# Mutating a helical minibinder against Endonuclease V

The target is Endonuclease V, a DNA repair enzyme.

Target sequence: MNIFHFDTNPAKSAQYHCDKHVVKMCVEYCQILSTVSRLNGCDQEILYKATHKNHPCVVWAMQSRQNYEFLLDLVIELFGEYTYRYGKVHASSRVIPALIDNISKIPLGANKLTPFVAVMPGRILHTNVINEYRSLYKNEKAHMAKWTGRGIPFFMK

The binder is a 91-residue minibinder with this starting sequence: DDDDDDEEEEEEEEEDELEELEDYYRRSLKVFTRLLFAQFKGAVERIKANGGNEKKRKKEFLKYIEEILDFYIYLLSKLKRELQEKLEEKQ

Predicted structure:
Amino acid sequence: MNIFHFDTNPAKSAQYHCDKHVVKMCVEYCQILSTVSRLNGCDQEILYKATHKNHPCVVWAMQSRQNYEFLLDLVIELFGEYTYRYGKVHASSRVIPALIDNISKIPLGANKLTPFVAVMPGRILHTNVINEYRSLYKNEKAHMAKWTGRGIPFFMK
Amino acid sequence: DDDDDDEEEEEEEEEDELEELEDYYRRSLKVFTRLLFAQFKGAVERIKANGGNEKKRKKEFLKYIEEILDFYIYLLSKLKRELQEKLEEKQ
């Protein structure tokens, strides 16, 4: 489980997701947001079941309403990217209205966008997160990653 | 006077409810529009990127639009149903 922070701009970050991660992370980001919603007393049937409550990505999304909203913005852009690369509406899009209705139920918490989290094998990082995920792609995913209809991200070179 | 106080209190309560309803629909419509636009933008960019037979690309584009519109109708139908439920509660 990861939140792939490739850029501070959610639209750019979504475009840097490789084809496989565009598919996978539409589901996983909605699962994280559904878990945060349910931990805060939301119970719409359309929400994914709460899972991985102690995972660093869920902990990060729980830290503030602004973190929840940031991840929500990212997945909305990723749904657009999914349609671009696959020519379909991703089924997880059906969860978005409930996730938005729930914004007012998410505590303000730290009342700011808190530092991103990077989850790497054997370690958890709260600094240089964008560069860590860009490096992960460059060093570990180069042979598998494709960006159908996009140029290769600049940080892969 | 007691009558004036009761009327003023009732008006303030109704205005608070109206502000809450306005905020709910403003947020809902704003978000539905963002989601629709993101998916439509994806469909348009895909057609511009695809090569090949123009007749086939047009047919596939119209299929993408149909799917997006079906989803948007689903969203609007849910919002309308919630509105109708609120109107029935006020009765």
């Amino acid at each position: 489980m990861n939140i792939f922070h490739f850029d501070t701009n959610p639209a750019k970050s979504a475009q840097y997701h490789c084809d496989k991660h565009v598919v996978k992370m539409c589901v996983e980001y909605c699962q994280i947001l559904s878990t945060v919603s349910r931990l805060n007393g939301c119970d719409q049937e359309i929400l994914y079941k709460a899972t991985h409550k102690n995972h660093p990505c869920v902990v990060w999304a729980m830290q503030s309403r602004q973190n929840y909203e940031f991840l929500l913005d990212l997945v909305i852009e990723l749904f657009g990217e999914y349609t671009y690369r696959y020519g379909k509406v991703h089924a997880s899009s059906r969860v978005i209205p409930a996730l938005i209705d729930n914004i007012s139920k998410i505590p303000l918490g730290a009342n700011k966008l808190t530092p991103f989290v990077a989850v790497m094998p054997g370690r958890i990082l709260h600094t240089n997160v964008i560069n860590e995920y860009r490096s992960l792609y460059k060093n570990e995913k180069a042979h598998m990653a494709k960006w159908t209809g996009r140029g290769i991200p600049f940080f892969m070179k | 006077d007691d009558d004036d106080d009761d009327e003023e209190e009732e008006e303030e309560e109704e205005e608070d409810e109206l502000e809450e309803l306005e905020d709910y629909y403003r947020r809902s419509l704003k978000v539905f529009t963002r989601l629709l636009f993101a998916q439509f933008k994806g469909a348009v960019e895909r057609i511009k990127a695809n090569g090949g037979n123009e007749k086939k690309r047009k047919k596939e584009f119209l299929k993408y639009i149909e799917e997006i519109l079906d989803f948007y109708i689903y969203l609007l139908s849910k919002l309308k149903r919630e509105l109708q439920e609120k109107l029935e509660e006020k009765q």

The site on the target is largely helical. It includes nonpolar side chains (I76, F79, I96, P97, I100), acidic ones (D73, E77, D101), the tyrosines Y84 and Y86, and the loop residues G87, V89 and R150.

All structures and changes in binding described here are computed, not measured. Each design is made from, and compared with, the best one so far, called the template.

## G42->Y/L75->W

The predicted interaction between the target and the G42->Y/L75->W variant suffers. Both mutations add aromatic bulk, one in each binder helix. Neither this design nor the starting one can be placed reliably on the target, so contacts cannot explain the result. The starting design remains the template.

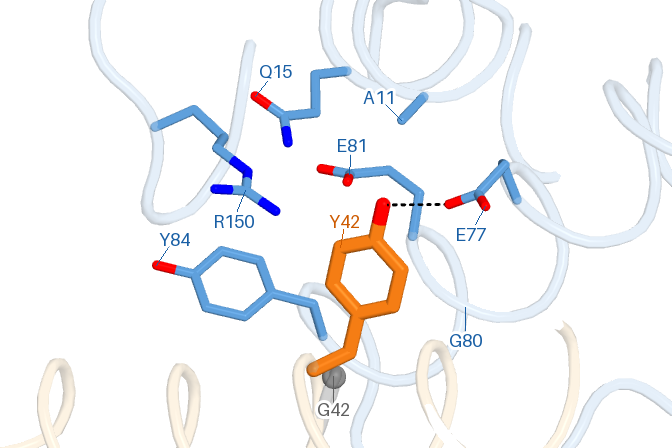
G42->Y, with the old side chain in gray, the new one in orange, and target residues including E77, G80 and Y84 in blue. Only one of the repeated predictions is pictured each time, with dashes for its possible hydrogen bonds; some don't hold up in repeat predictions, and the text doesn't count them.

## Q39->M

The Q39->M variant's modelled grip on the target is tighter than before. The binder now takes a defined position, with M39 of helix 1 resting against target V89. A flexible, nonpolar side chain probably suits that valine better than a polar amide does. This design becomes the template.

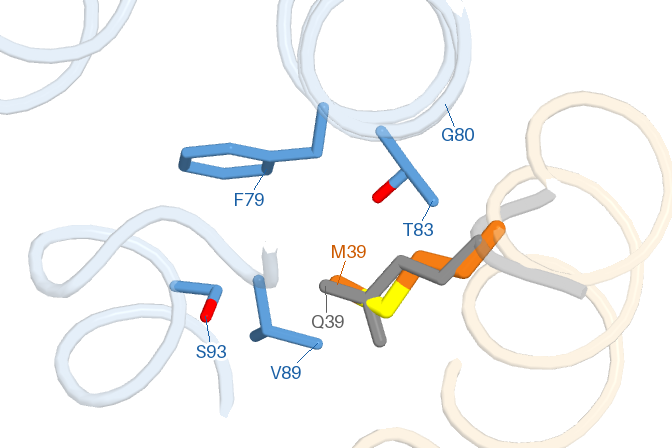
Q39->M with target F79, T83, V89 and S93.

## A43->K

A43->K greatly weakens predicted binding. In the template, A43 of helix 1 only grazes target T83; with lysine there, the binder has no dependable placement. The position may lack room for a long, charged side chain, and A43 stays.

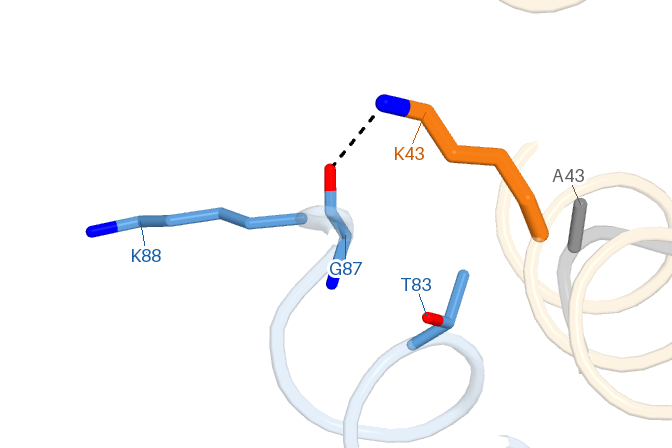
A43->K with target T83, G87 and K88.

## Y64->I

The binder is changed by Y64->I, and what follows for predicted binding is a large enhancement. Both side chains lie against target G87 from helix 2, so the contacts alone do not explain the gain. The more compact isoleucine may fit more easily against the loop. The mutation joins the template.

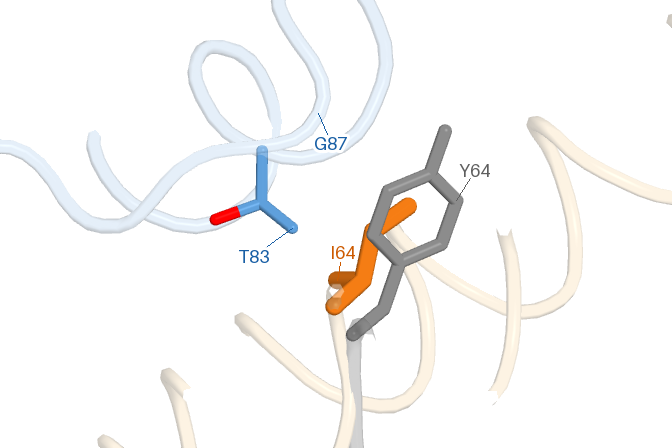
Y64->I with target T83 and G87.

## F32->I

When you put F32->I into the binder, computed affinity for the target falls. F32 in helix 1 leans on target P97, whereas isoleucine finds no lasting partner. Aromatic rings sit well against proline, and the shorter side chain probably cannot span the gap. The template keeps F32.

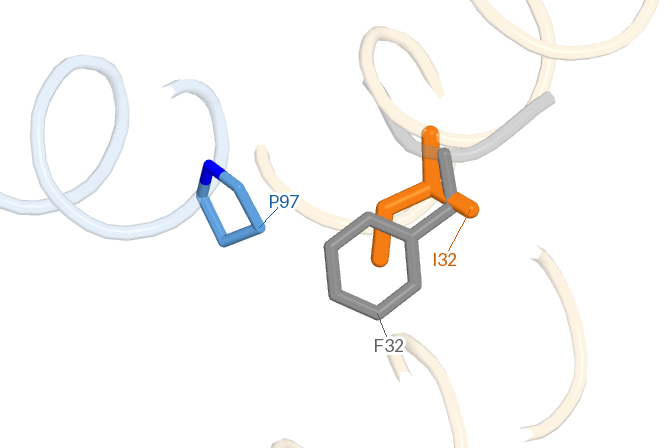
F32->I with target P97.

## E45->Q

As a result of E45->Q, predicted affinity is essentially neither gained nor lost. This helix 1 residue still touches target Y84, and its salt bridge with target R150 becomes a hydrogen bond, which may be an adequate substitute. Elsewhere, binder R27 loses contact with target I100. The template is unchanged.

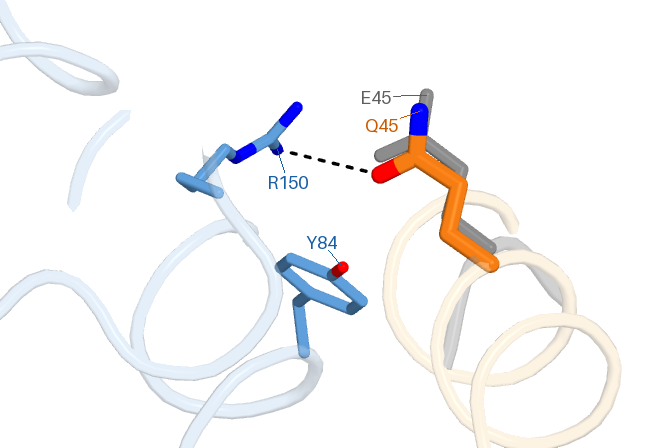
E45->Q with target Y84 and R150.

## A49->M/L75->H

The modelled interaction between the target and the A49->M/L75->H variant suffers. In helix 1, M49 keeps alanine's contact with target Y84 and also reaches T148 and G149. In helix 2, H75 keeps leucine's contact with target P97 and adds R94, which binder Y74 no longer touches. A polar histidine may be a poor partner for proline, but neither mutation can be blamed alone. Both are discarded.

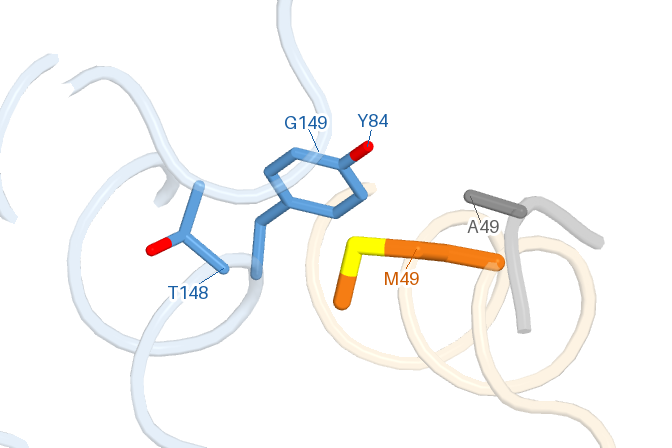
A49->M with target Y84, T148 and G149.

## S28->N/E45->M

The S28->N/E45->M variant's expected grip is scarcely tighter or looser than before. Both positions are in helix 1. S28 brushes target D101, and N28 brushes I100 as well. M45 stays against target Y84 but gives up the salt bridge with R150. Together with E45->Q, this suggests that the charge at position 45 is dispensable. Neither mutation is kept.

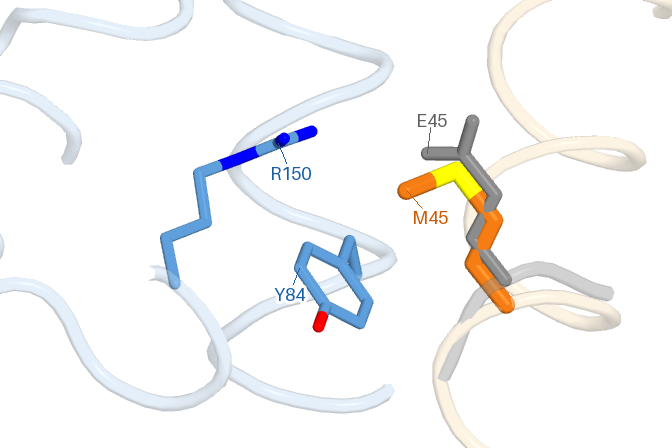
E45->M with target Y84 and R150.

## A38->D

A38->D weakens predicted binding. A38 in helix 1 makes glancing contact with target I76 and G80, while aspartate brings a negative charge close to target E77. Repulsion is the likely cost, and a new contact between binder R34 and target I76 does not make up for it. A38 is retained.

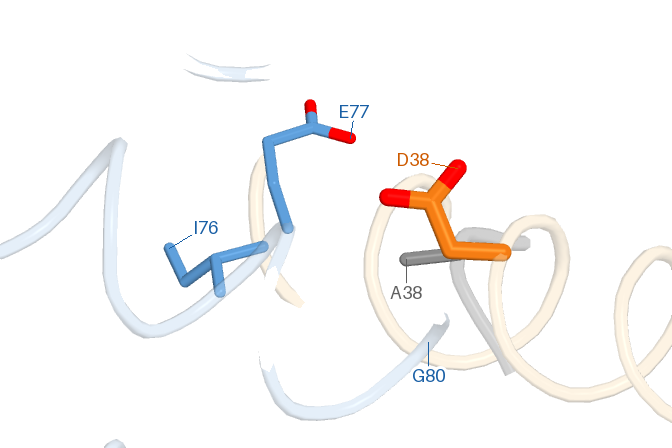
A38->D with target I76, E77 and G80.

## R34->K/E82->K

The binder is changed by R34->K/E82->K, and the computed result is enhanced binding. In helix 1, K34 preserves the salt bridge with target D73, though without arginine's packing against it. In helix 2, E82 sits near the like charge of target D101, whereas K82 has no persistent contact. Binder Y74 also gains contact with target P97.

Relief of repulsion is a plausible explanation, but the mutations are not tested separately. Both enter the template.

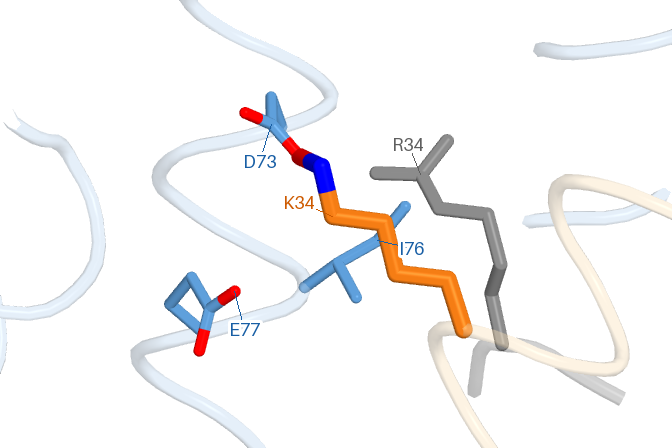
R34->K with target D73, I76 and E77.

## F32->N/L35->R

When you put F32->N/L35->R into the binder, predicted affinity falls sharply. In the template's helix 1, F32 covers target P97 and I100, while L35 nestles among target I76, F79 and I96. The variant no longer settles into a reliable position, probably because polar and charged groups now face a nonpolar patch. The pair is discarded.

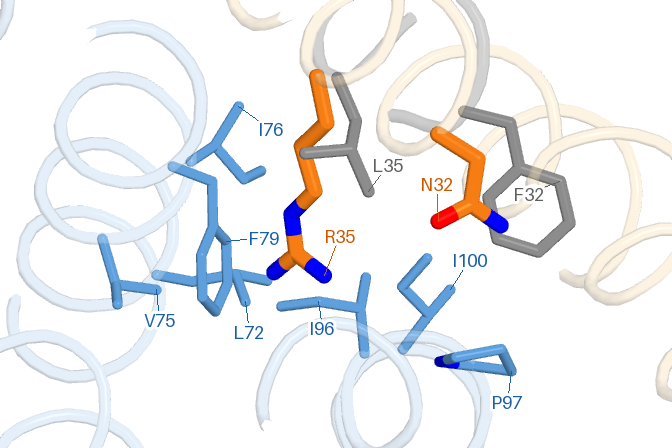
F32->N/L35->R, laid onto the template's pose, with target residues including I76, F79, I96, P97 and I100.

## K86->M

As a result of K86->M, computed affinity stays about level. Neither side chain at this helix 2 position engages the target consistently, which may explain the indifference. Elsewhere, binder R46 gains contact with target Y86, and binder A49 parts from target Y84. The template keeps K86.

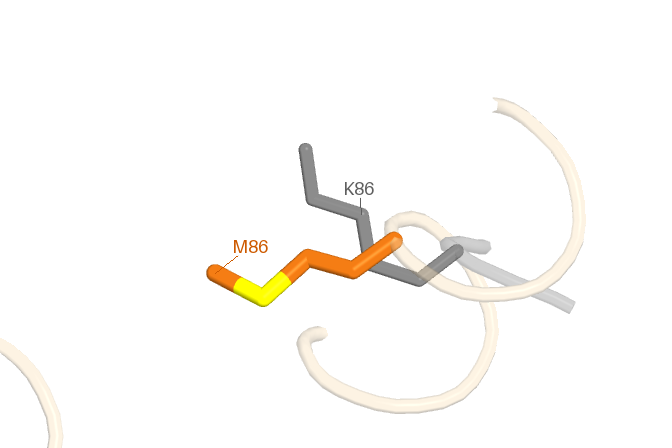
K86->M, with no target residue near enough to be drawn.

## L35->E

The predicted interaction between the target and the L35->E variant suffers greatly. Glutamate still meets target I76 and I96 but loses F79. Burying a carboxylate among nonpolar groups strips away its water without supplying a partner, a likely source of the penalty. This single mutation shows that position 35 matters in its own right, and L35 stays.

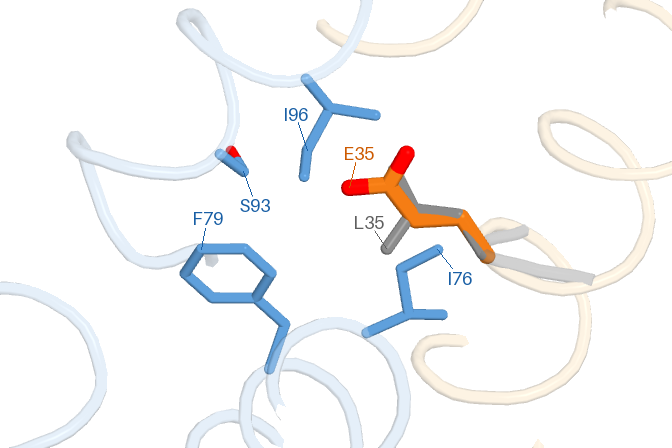
L35->E with target I76, F79, S93 and I96.

## I64->H

The I64->H variant's modelled grip is looser than before. Histidine maintains the contact with target G87 and adds a hydrogen bond to its backbone, but other contacts shift. Binder V31 and M39 pick up target I76 and T83, respectively, and binder K34 switches its salt bridge from target D73 to E77. Binder L35 loses target I96, and binder R46 loses its hydrogen bond to the target Y84 backbone. These losses may outweigh the gains, and the template keeps I64.

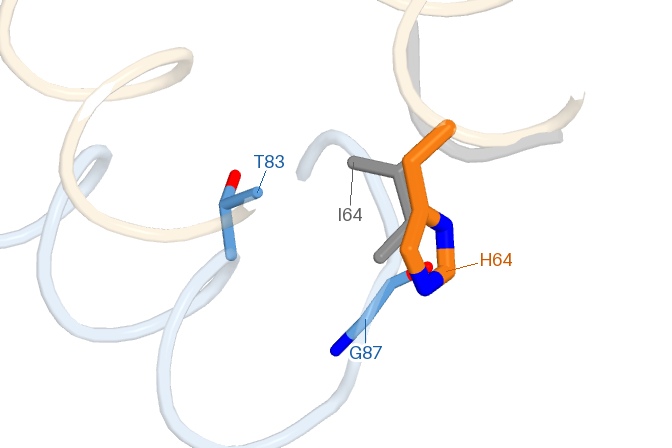
I64->H with target T83 and G87.

## R46->H

R46->H has little effect on predicted binding. From helix 1, R46 hydrogen-bonds to the backbone of target Y84 and R85 and lies against Y84 and G87. Histidine preserves all but the R85 bond and also touches target Y86. Binder K34 gains a salt bridge with target E77, while binder E45 loses its bridge with target R150 and binder A49 leaves target Y84. The exchanges appear to balance, and R46 is retained.

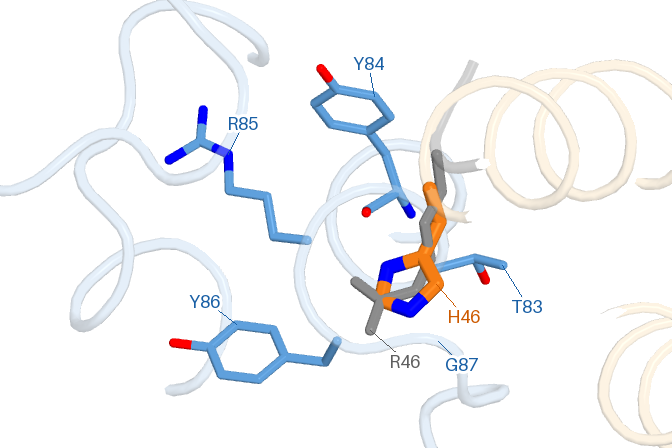
R46->H with target Y84, R85, Y86 and G87.

## V31->I/F71->L

The binder is changed by V31->I/F71->L, and enhanced binding is predicted to follow. In helix 1, I31 meets target I100 as valine does, with a slightly larger nonpolar side chain. In helix 2, L71 keeps phenylalanine's contacts with target V89 and S93 but releases R94. Binder K82 now forms a salt bridge with target D101 and binder R46 reaches target Y86, while binder A49 loses target Y84.

The helices may seat better with these side chains, although neither mutation can be credited alone. Both are carried forward.

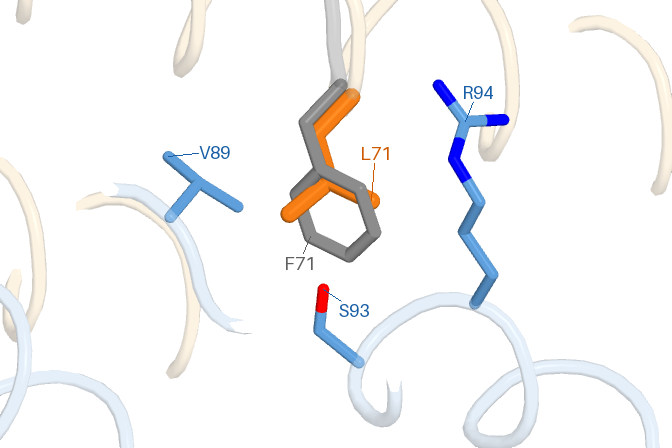
F71->L with target V89, S93 and R94.

## The final design: V31->I/R34->K/Q39->M/Y64->I/F71->L/E82->K

This last template is the best design overall: DDDDDDEEEEEEEEEDELEELEDYYRRSLKIFTKLLFAMFKGAVERIKANGGNEKKRKKEFLKIIEEILDLYIYLLSKLKRKLQEKLEEKQ

It is predicted to bind far better than the starting design, and its interface is modelled with confidence.

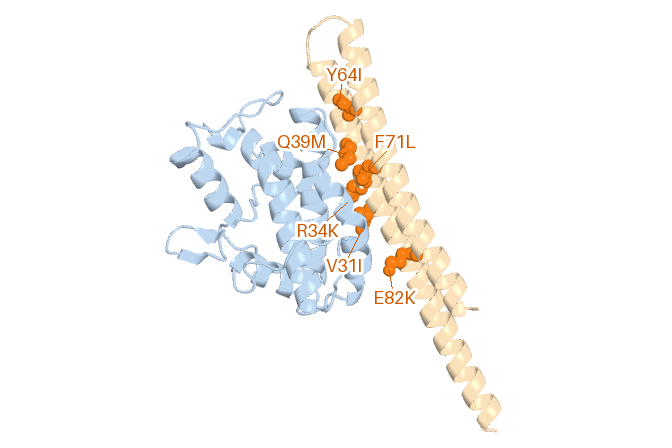
The final complex, with the target in pale blue, the binder in pale orange, and side chains that differ from the start as orange spheres.

## What this target wants from a binder

The predictions favor a nonpolar center on helix 1: leucine at 35 against target I76, F79 and I96, an aromatic ring at 32 over P97 and I100, and methionine at 39 against F79 and V89. On helix 2, isoleucine at 64 suits target G87 better than tyrosine or histidine does. Binder I31 and L71 are favored as a pair, and binder Y74 and L75 help enclose target P97.

Around this center, the predictions favor lysines at 34 and 82, again as a pair, facing target D73 and D101. Binder R46, E67 and Y74 supply hydrogen bonds to the target backbone. Binder positions 45, 46 and 86 tolerate the substitutions tried.

The changes to avoid, by these predictions, are charge at binder position 35, a shorter side chain at 32, an acid at 38 near target E77, and lysine in place of the small alanine at 43. An added contact or hydrogen bond is not enough by itself, and should be weighed against what the rest of the interface loses.